The starting design was a 72-residue minibinder that laid two helices across the strands and neighboring loops of a cupin type-2 domain-containing protein from the Parcubacteria group.

Target sequence: MNIVKTKINHTDARGFIKDILTGVPVDAITLVTFTKGAVRGNHYHNQTVQHDYIVKGSMICRQQKEKGGSIDEAILVAGDVVTHPAGTRHAFKALEEAEMLSCTHGPRQGENFESDVVRLTGEEKLID

Starting binder: SFDEDFLEFFANFARRYAEFRARRNRNGTNTTEEEDEQEEQFEEQARVMARLFARYVRERRRRRRGQGGQQQ

Predicted starting complex, target first:
Amino acid sequence: MNIVKTKINHTDARGFIKDILTGVPVDAITLVTFTKGAVRGNHYHNQTVQHDYIVKGSMICRQQKEKGGSIDEAILVAGDVVTHPAGTRHAFKALEEAEMLSCTHGPRQGENFESDVVRLTGEEKLID
Amino acid sequence: SFDEDFLEFFANFARRYAEFRARRNRNGTNTTEEEDEQEEQFEEQARVMARLFARYVRERRRRRRGQGGQQQ
């Protein structure tokens, strides 16, 4: 699982400056919030790459590169950026109240007859 | 319930963390920069899990006192 710990670039009496994402294309940024125990994801994107920056709190993240493959698991904490390549199955479960910025790069929605999002159901879900 | 899921997850995390520490102790200080970064990330996760477990214990004790009877 690709997890990058963001680092503060500069601090002074006014506060600090921190780069979250650099050198990657982003088409959309979405604020996603979680109540304690909330589950989100359990899907993959056919063409979209997703970078999630954890603003607040902590959550379980599970990834699976392909159907029937091994499941990779980590705890995401504030300041982490996790990346989900296209085709990578992913899901989250909040361990406490949490917030993340989901930064996505992908083709326009709905252009190719189907949603870019493919939902996992039943036993294929990574987190219940 | 969330409590059951949390406890199962915590137990699995604690086992993985103990195995990681055991492996590090056997290797001593002979580690790569990548391994050191992975260790620091795992240690931060451990600190978060410890905090969440302490909260869980505190909240469960409060529920037991509330069920068990009178204040004071």

The binder's F9 and F13 (helix 1) and Q45 and M49 (helix 2) gathered around the target's I75, while F2 and L52 reached the target's L95. Salt bridges bordered this hydrophobic patch. All structures and changes in binding described here were predicted, and none was measured. Each variant mutated the reference, meaning the best binder so far, and was compared with it.

## Variant 1: F6M, E44L

F6 grazed target L95, while E44 paired with target K5 and rested on V77, near the like-charged D80. Predicted affinity was lower, and no reliable pose emerged. Leucine cannot keep the salt bridge, a plausible cost, though F6M may have contributed.

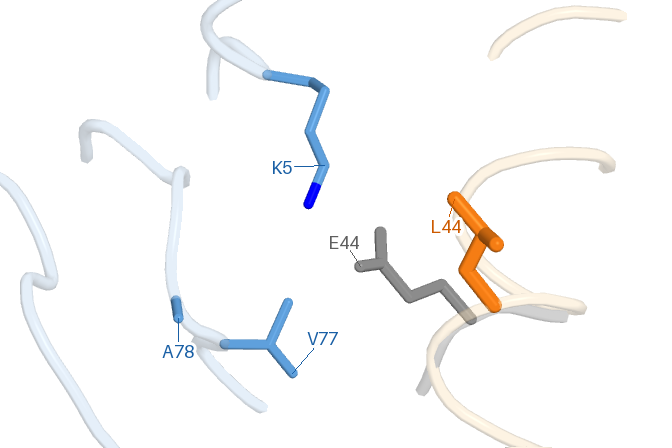
E44L overlaid on the reference pose near target K5, V77 and A78, with the old side chain gray, the new one orange and target residues blue. In every panel, a dashed line is a polar contact in that particular model; the text counts only contacts that most of the models share.

## Variant 2: R16F

R16, on helix 1, formed a salt bridge with target E73. The variant was predicted to bind far worse and could not be placed with confidence. An aromatic ring probably made a poor neighbor for the carboxylate.

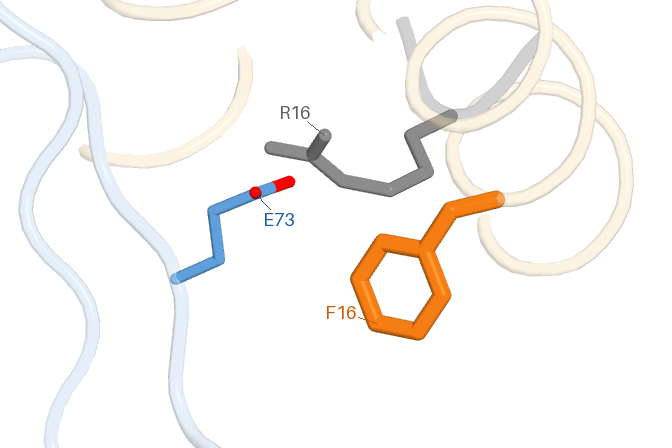
R16F beside target E73.

## Variant 3: F6V

F6 sat at the fringe of the interface, brushing target L95. The mutation was predicted to be harmless, with no real gain. Valine kept that light touch as the pose shifted, suggesting that the ring was dispensable. The reference stayed unchanged.

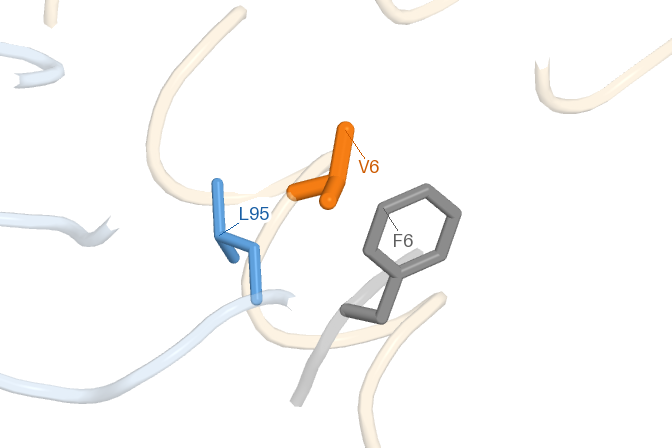
F6V beside target L95.

## Variant 4: F2L

Near the start of helix 1, F2 lay against target K36, G37 and L95. The variant outperformed in silico and became the reference. Leucine kept those neighbors and added target K93. The smaller side chain may have let the helix settle differently: binder F6 now packed against target I75 and L95, and F9 reached A74, although F13 left I75.

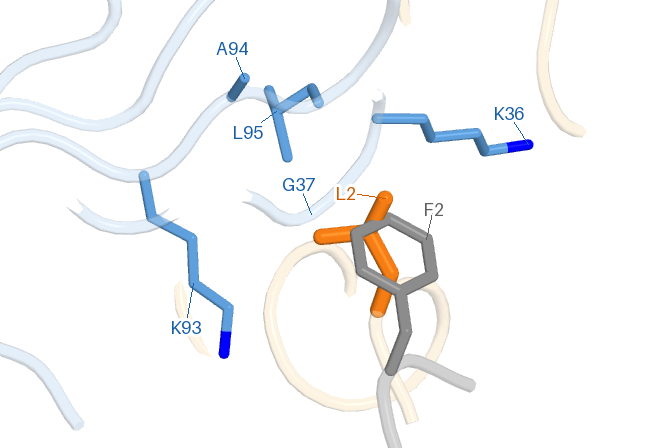
F2L among target K36, G37, K93, A94 and L95.

## Variant 5: R55E

R55, on helix 2, hydrogen-bonded to target S58 and paired with E96. Reversing its charge was computed to be highly unfavorable, leaving no dependable pose. Attraction to target E96 had probably turned into repulsion.

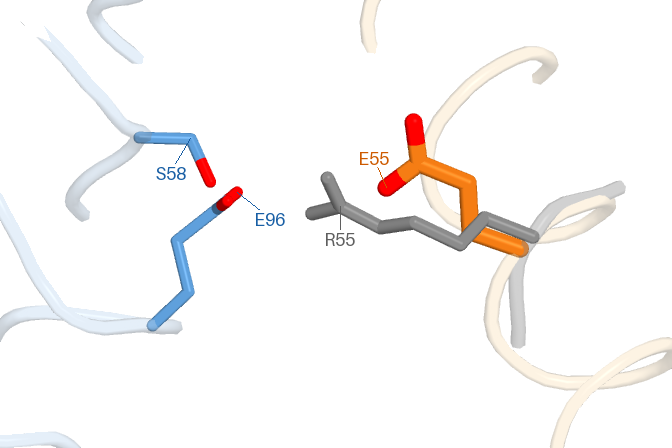
R55E overlaid on the reference pose near target S58 and E96.

## Variant 6: M49L

M49 leaned on target I75. Predicted affinity was essentially unchanged, and the mutation was not kept. Leucine made only glancing contact with I75, so close packing from this position seemed unnecessary.

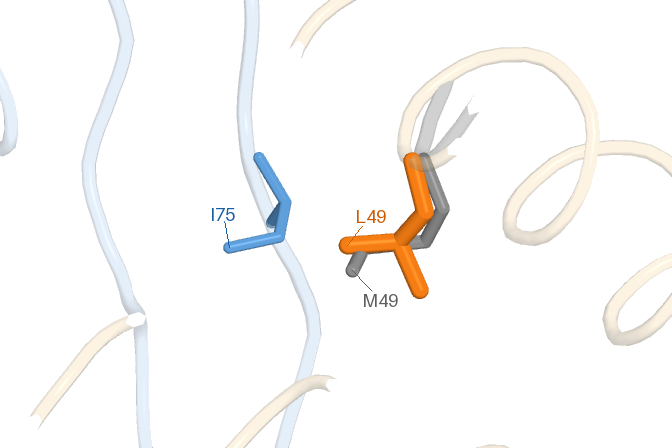
M49L beside target I75.

## Variant 7: F9P, R16P, L52I

F9 covered target I60, E73, A74 and I75, R16 paired with E73, and L52 touched S58 and I75. The variant underperformed badly in silico and had no convincing pose. Proline lacks the backbone NH that a helix needs, so helix 1 may have been disrupted, obscuring any effect of L52I.

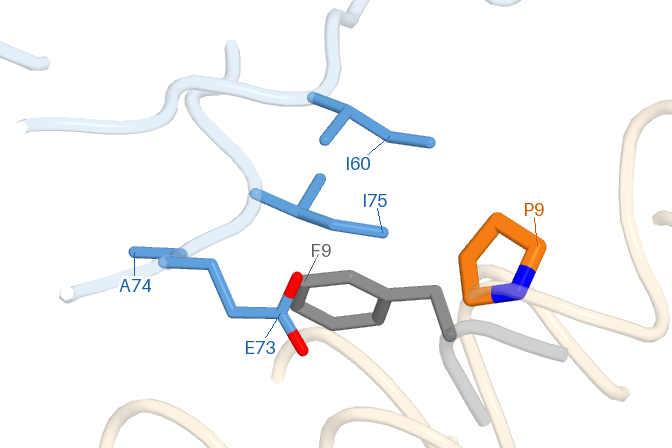
F9P overlaid on the reference pose near target I60, E73, A74 and I75.

## Variant 8: R16I, Q41D, R55H

R16 and R55 formed salt bridges with target E73 and E96, respectively, and Q41 hydrogen-bonded to the backbone of target M1. Predicted affinity was far lower, with the pose left uncertain. Removing positive charge opposite these glutamates was a likely cause, though no mutation could be singled out.

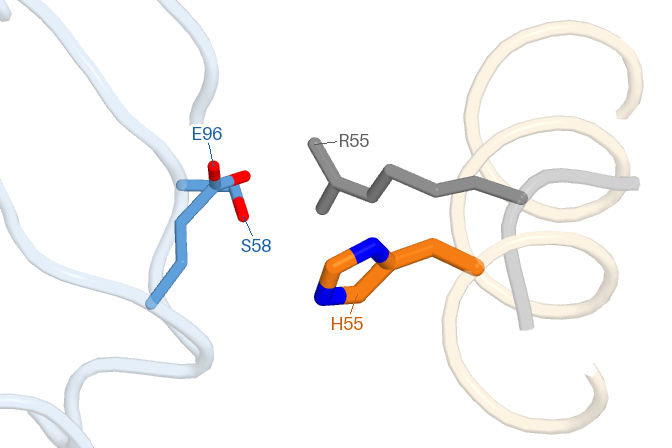
R55H near target S58 and E96.

## Variant 9: M49L, Y56M

M49 packed against target I75, whereas Y56 had no lasting contact with the target. The pair was predicted to be helpful, and both entered the reference. L49 only skimmed I75, M56 made no consistent contact, and binder F6 and L52 came away from I75. Since M49L alone had been neutral, the gain probably came from Y56M or the combination, but the contacts did not explain it.

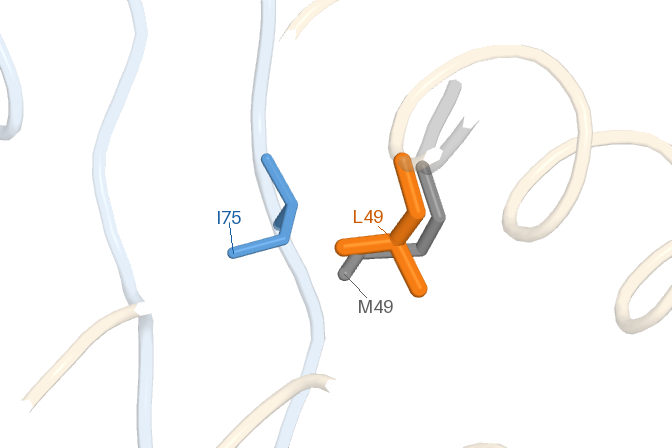
M49L beside target I75.

## Variant 10: E44R, Q45F

E44 paired with target K5, while Q45 lay on A74 and I75 and hydrogen-bonded to the I75 backbone. Together the mutations were predicted to be very harmful, and no clear pose remained. Arginine would face the positive K5, and phenylalanine could not supply the hydrogen bond, so either might have been responsible.

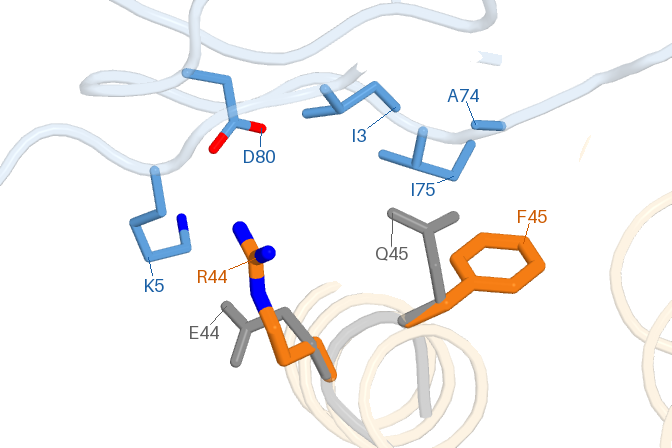
E44R and Q45F overlaid on the reference pose near target I3, K5, A74, I75 and D80.

## Variant 11: N12Y

N12, on helix 1, made slight contact with target E73. The variant was predicted to bind much worse. Tyrosine packed against E73 and hydrogen-bonded to its backbone, but binder R16 lost its salt bridge there and F9 left target I60. The bulky ring seemed to have displaced more useful interactions than it brought.

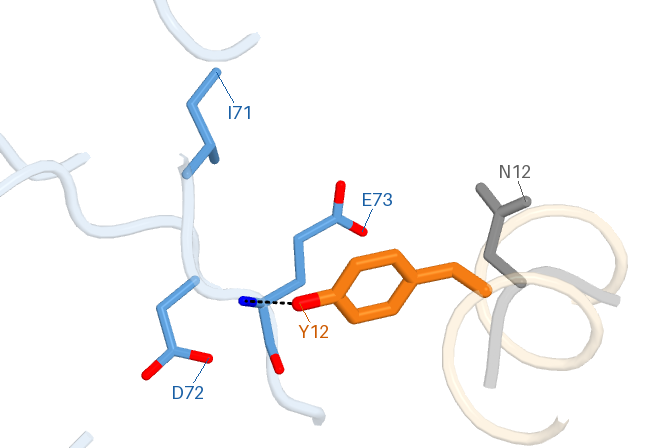
N12Y beside target I71, D72 and E73.

## Variant 12: D5N, E59R

D5 formed a salt bridge with target K93, and E59 just reached K36. The change was computed to be strongly unfavorable. The binder adopted a different pose, with neither new residue holding onto the target. Taking acids away from these lysines probably spoiled the charge match.

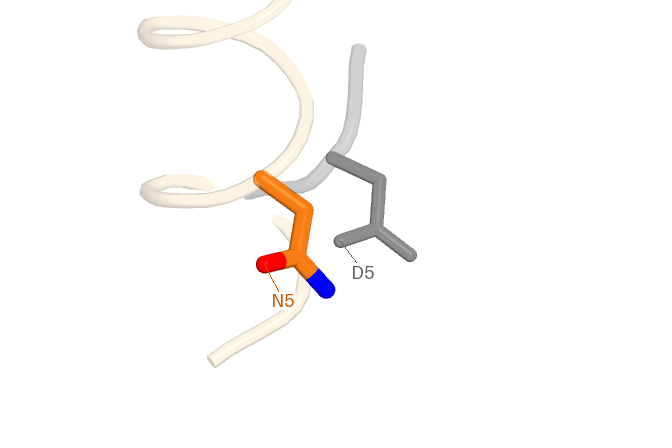
D5N with the reference overlaid on the new pose, where no target residue is near enough to be drawn.

## Variant 13: D5E, N25R, A54P

D5 paired with target K93, while N25 and A54 had no persistent target contacts. This variant underperformed in silico. E5 preserved the salt bridge and binder E59 gained one with target K36, but L52 left target S58. Proline within helix 2 was a plausible culprit, though it was not tested alone.

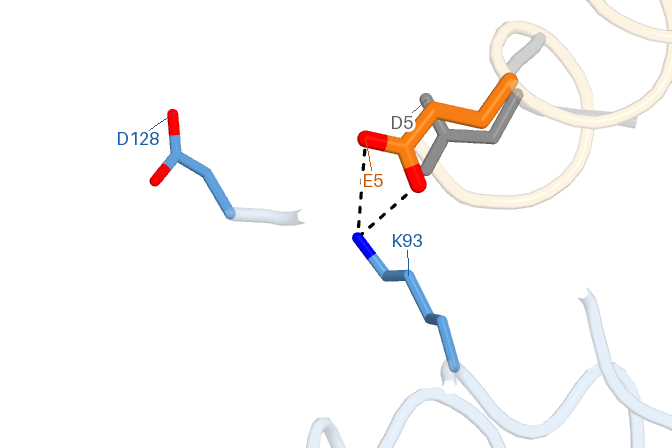
D5E near target K93 and D128.

## Variant 14: L2I, Q45L, R55H

L2 nestled among target K36, G37, K93 and L95, Q45 bonded to the I75 backbone, and R55 paired with E96. Predicted affinity fell sharply, and the binder had no trustworthy placement. The loss of polar interactions on helix 2 could account for this, leaving the effect of L2I unknown.

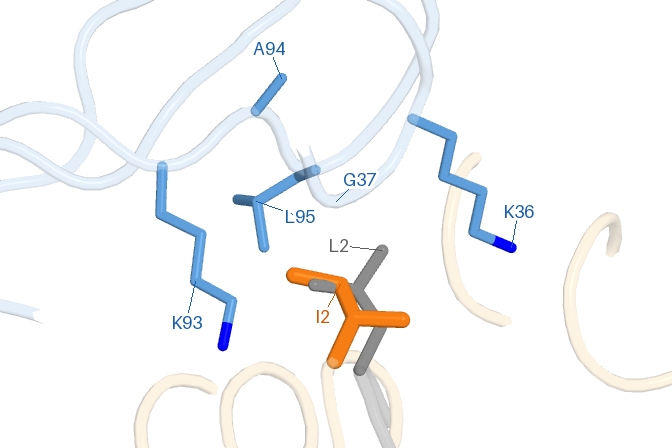
L2I among target K36, G37, K93, A94 and L95.

## Variant 15: L2Y, R16K, V48L

L2 sat by target K36, G37, K93 and L95, R16 paired with E73, and V48 rested on I75 and V77. The set was predicted to be severely harmful and yielded no reliable pose. The larger residues at 2 and 48 may have crowded the interface, or lysine may have failed to reproduce arginine's reach.

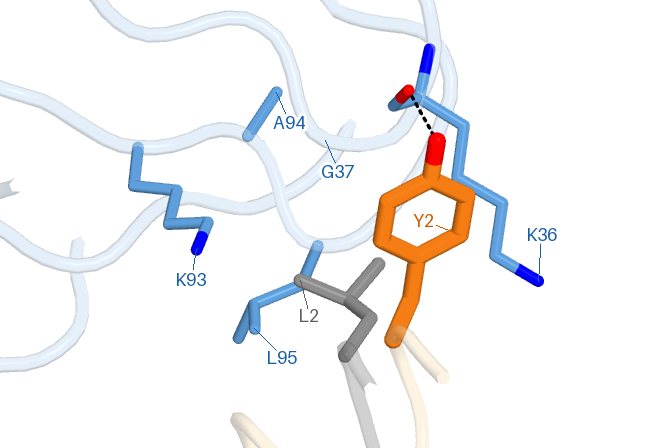
L2Y among target K36, G37, K93, A94 and L95.

## Variant 16: Q45V, R55H

Q45 hydrogen-bonded to the backbone of target I75, and R55 paired with E96. The variant was predicted to bind far worse, with no well-defined pose. Valine cannot make that bond and suits helices poorly, while histidine is short and mostly uncharged. Either could have mattered.

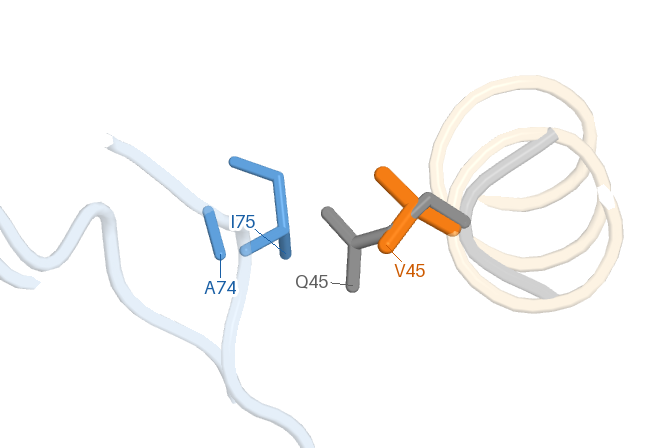
Q45V overlaid on the reference pose near target A74 and I75.

## Variant 17: F9L, Q41M, Q45R

F9 covered target I60, E73, A74 and I75, Q41 no longer had a stable contact, and Q45 lay on A74 and I75. Predicted affinity was higher, and all three mutations joined the reference. L9 retained I60, E73 and I75, and M41 packed against target K5. R45 stretched over target I75 and V77 to form a salt bridge with D80. Binder E37 and R51 also paired with target K7 and E96, respectively, while R16 let go of E73. A better charge match along helix 2 may explain the gain, but the mutations were not separated.

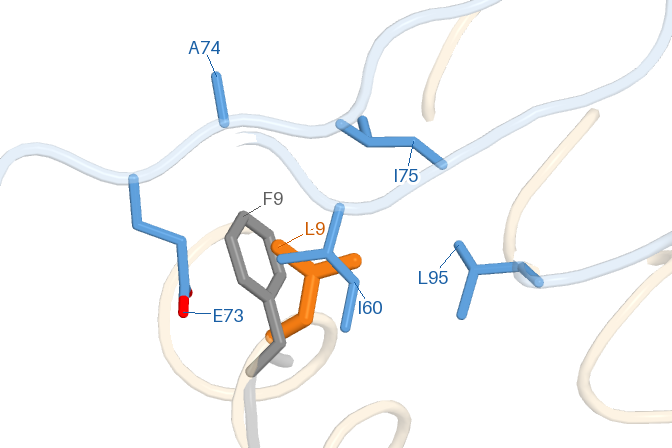
F9L among target I60, E73, A74, I75 and L95.

## What the target wants

The best design carried F2L, F9L, Q41M, Q45R, M49L and Y56M. It had a confidently modelled interface and was predicted to bind far better than the start.

Final binder: SLDEDFLELFANFARRYAEFRARRNRNGTNTTEEEDEQEEMFEERARVLARLFARMVRERRRRRRGQGGQQQ

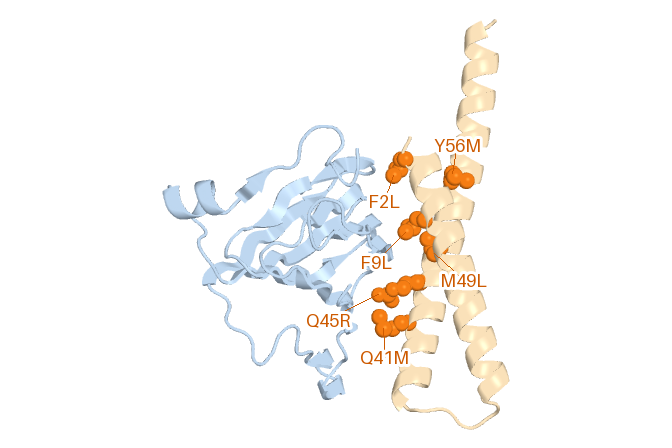
The final complex, with the target pale blue, the binder pale orange and side chains that differ from the start shown as orange spheres.

The predictions favor moderately sized hydrophobic side chains at the center: binder L9, V48, L49 and L52 over target I60, I75, V77 and L95. At the edge, they prefer leucine to phenylalanine at binder position 2, beside target K36, G37 and K93.

Around this patch they favor complementary charges, with binder acids D5, E37, E44 and E59 facing target K93, K7, K5 and K36, and binder arginines R45 and R51 facing target D80 and E96. Binder R16 and R55 are also best retained: every variant replacing either had much lower predicted affinity, even though their salt bridges were absent from the final model.

The predictions argue against a bulky ring at binder position 12 or 16 and an acid at 55. On less direct evidence, from combined mutations, they also discourage prolines within the helices, removing the acids that face target lysines, and purely hydrophobic residues at binder position 45.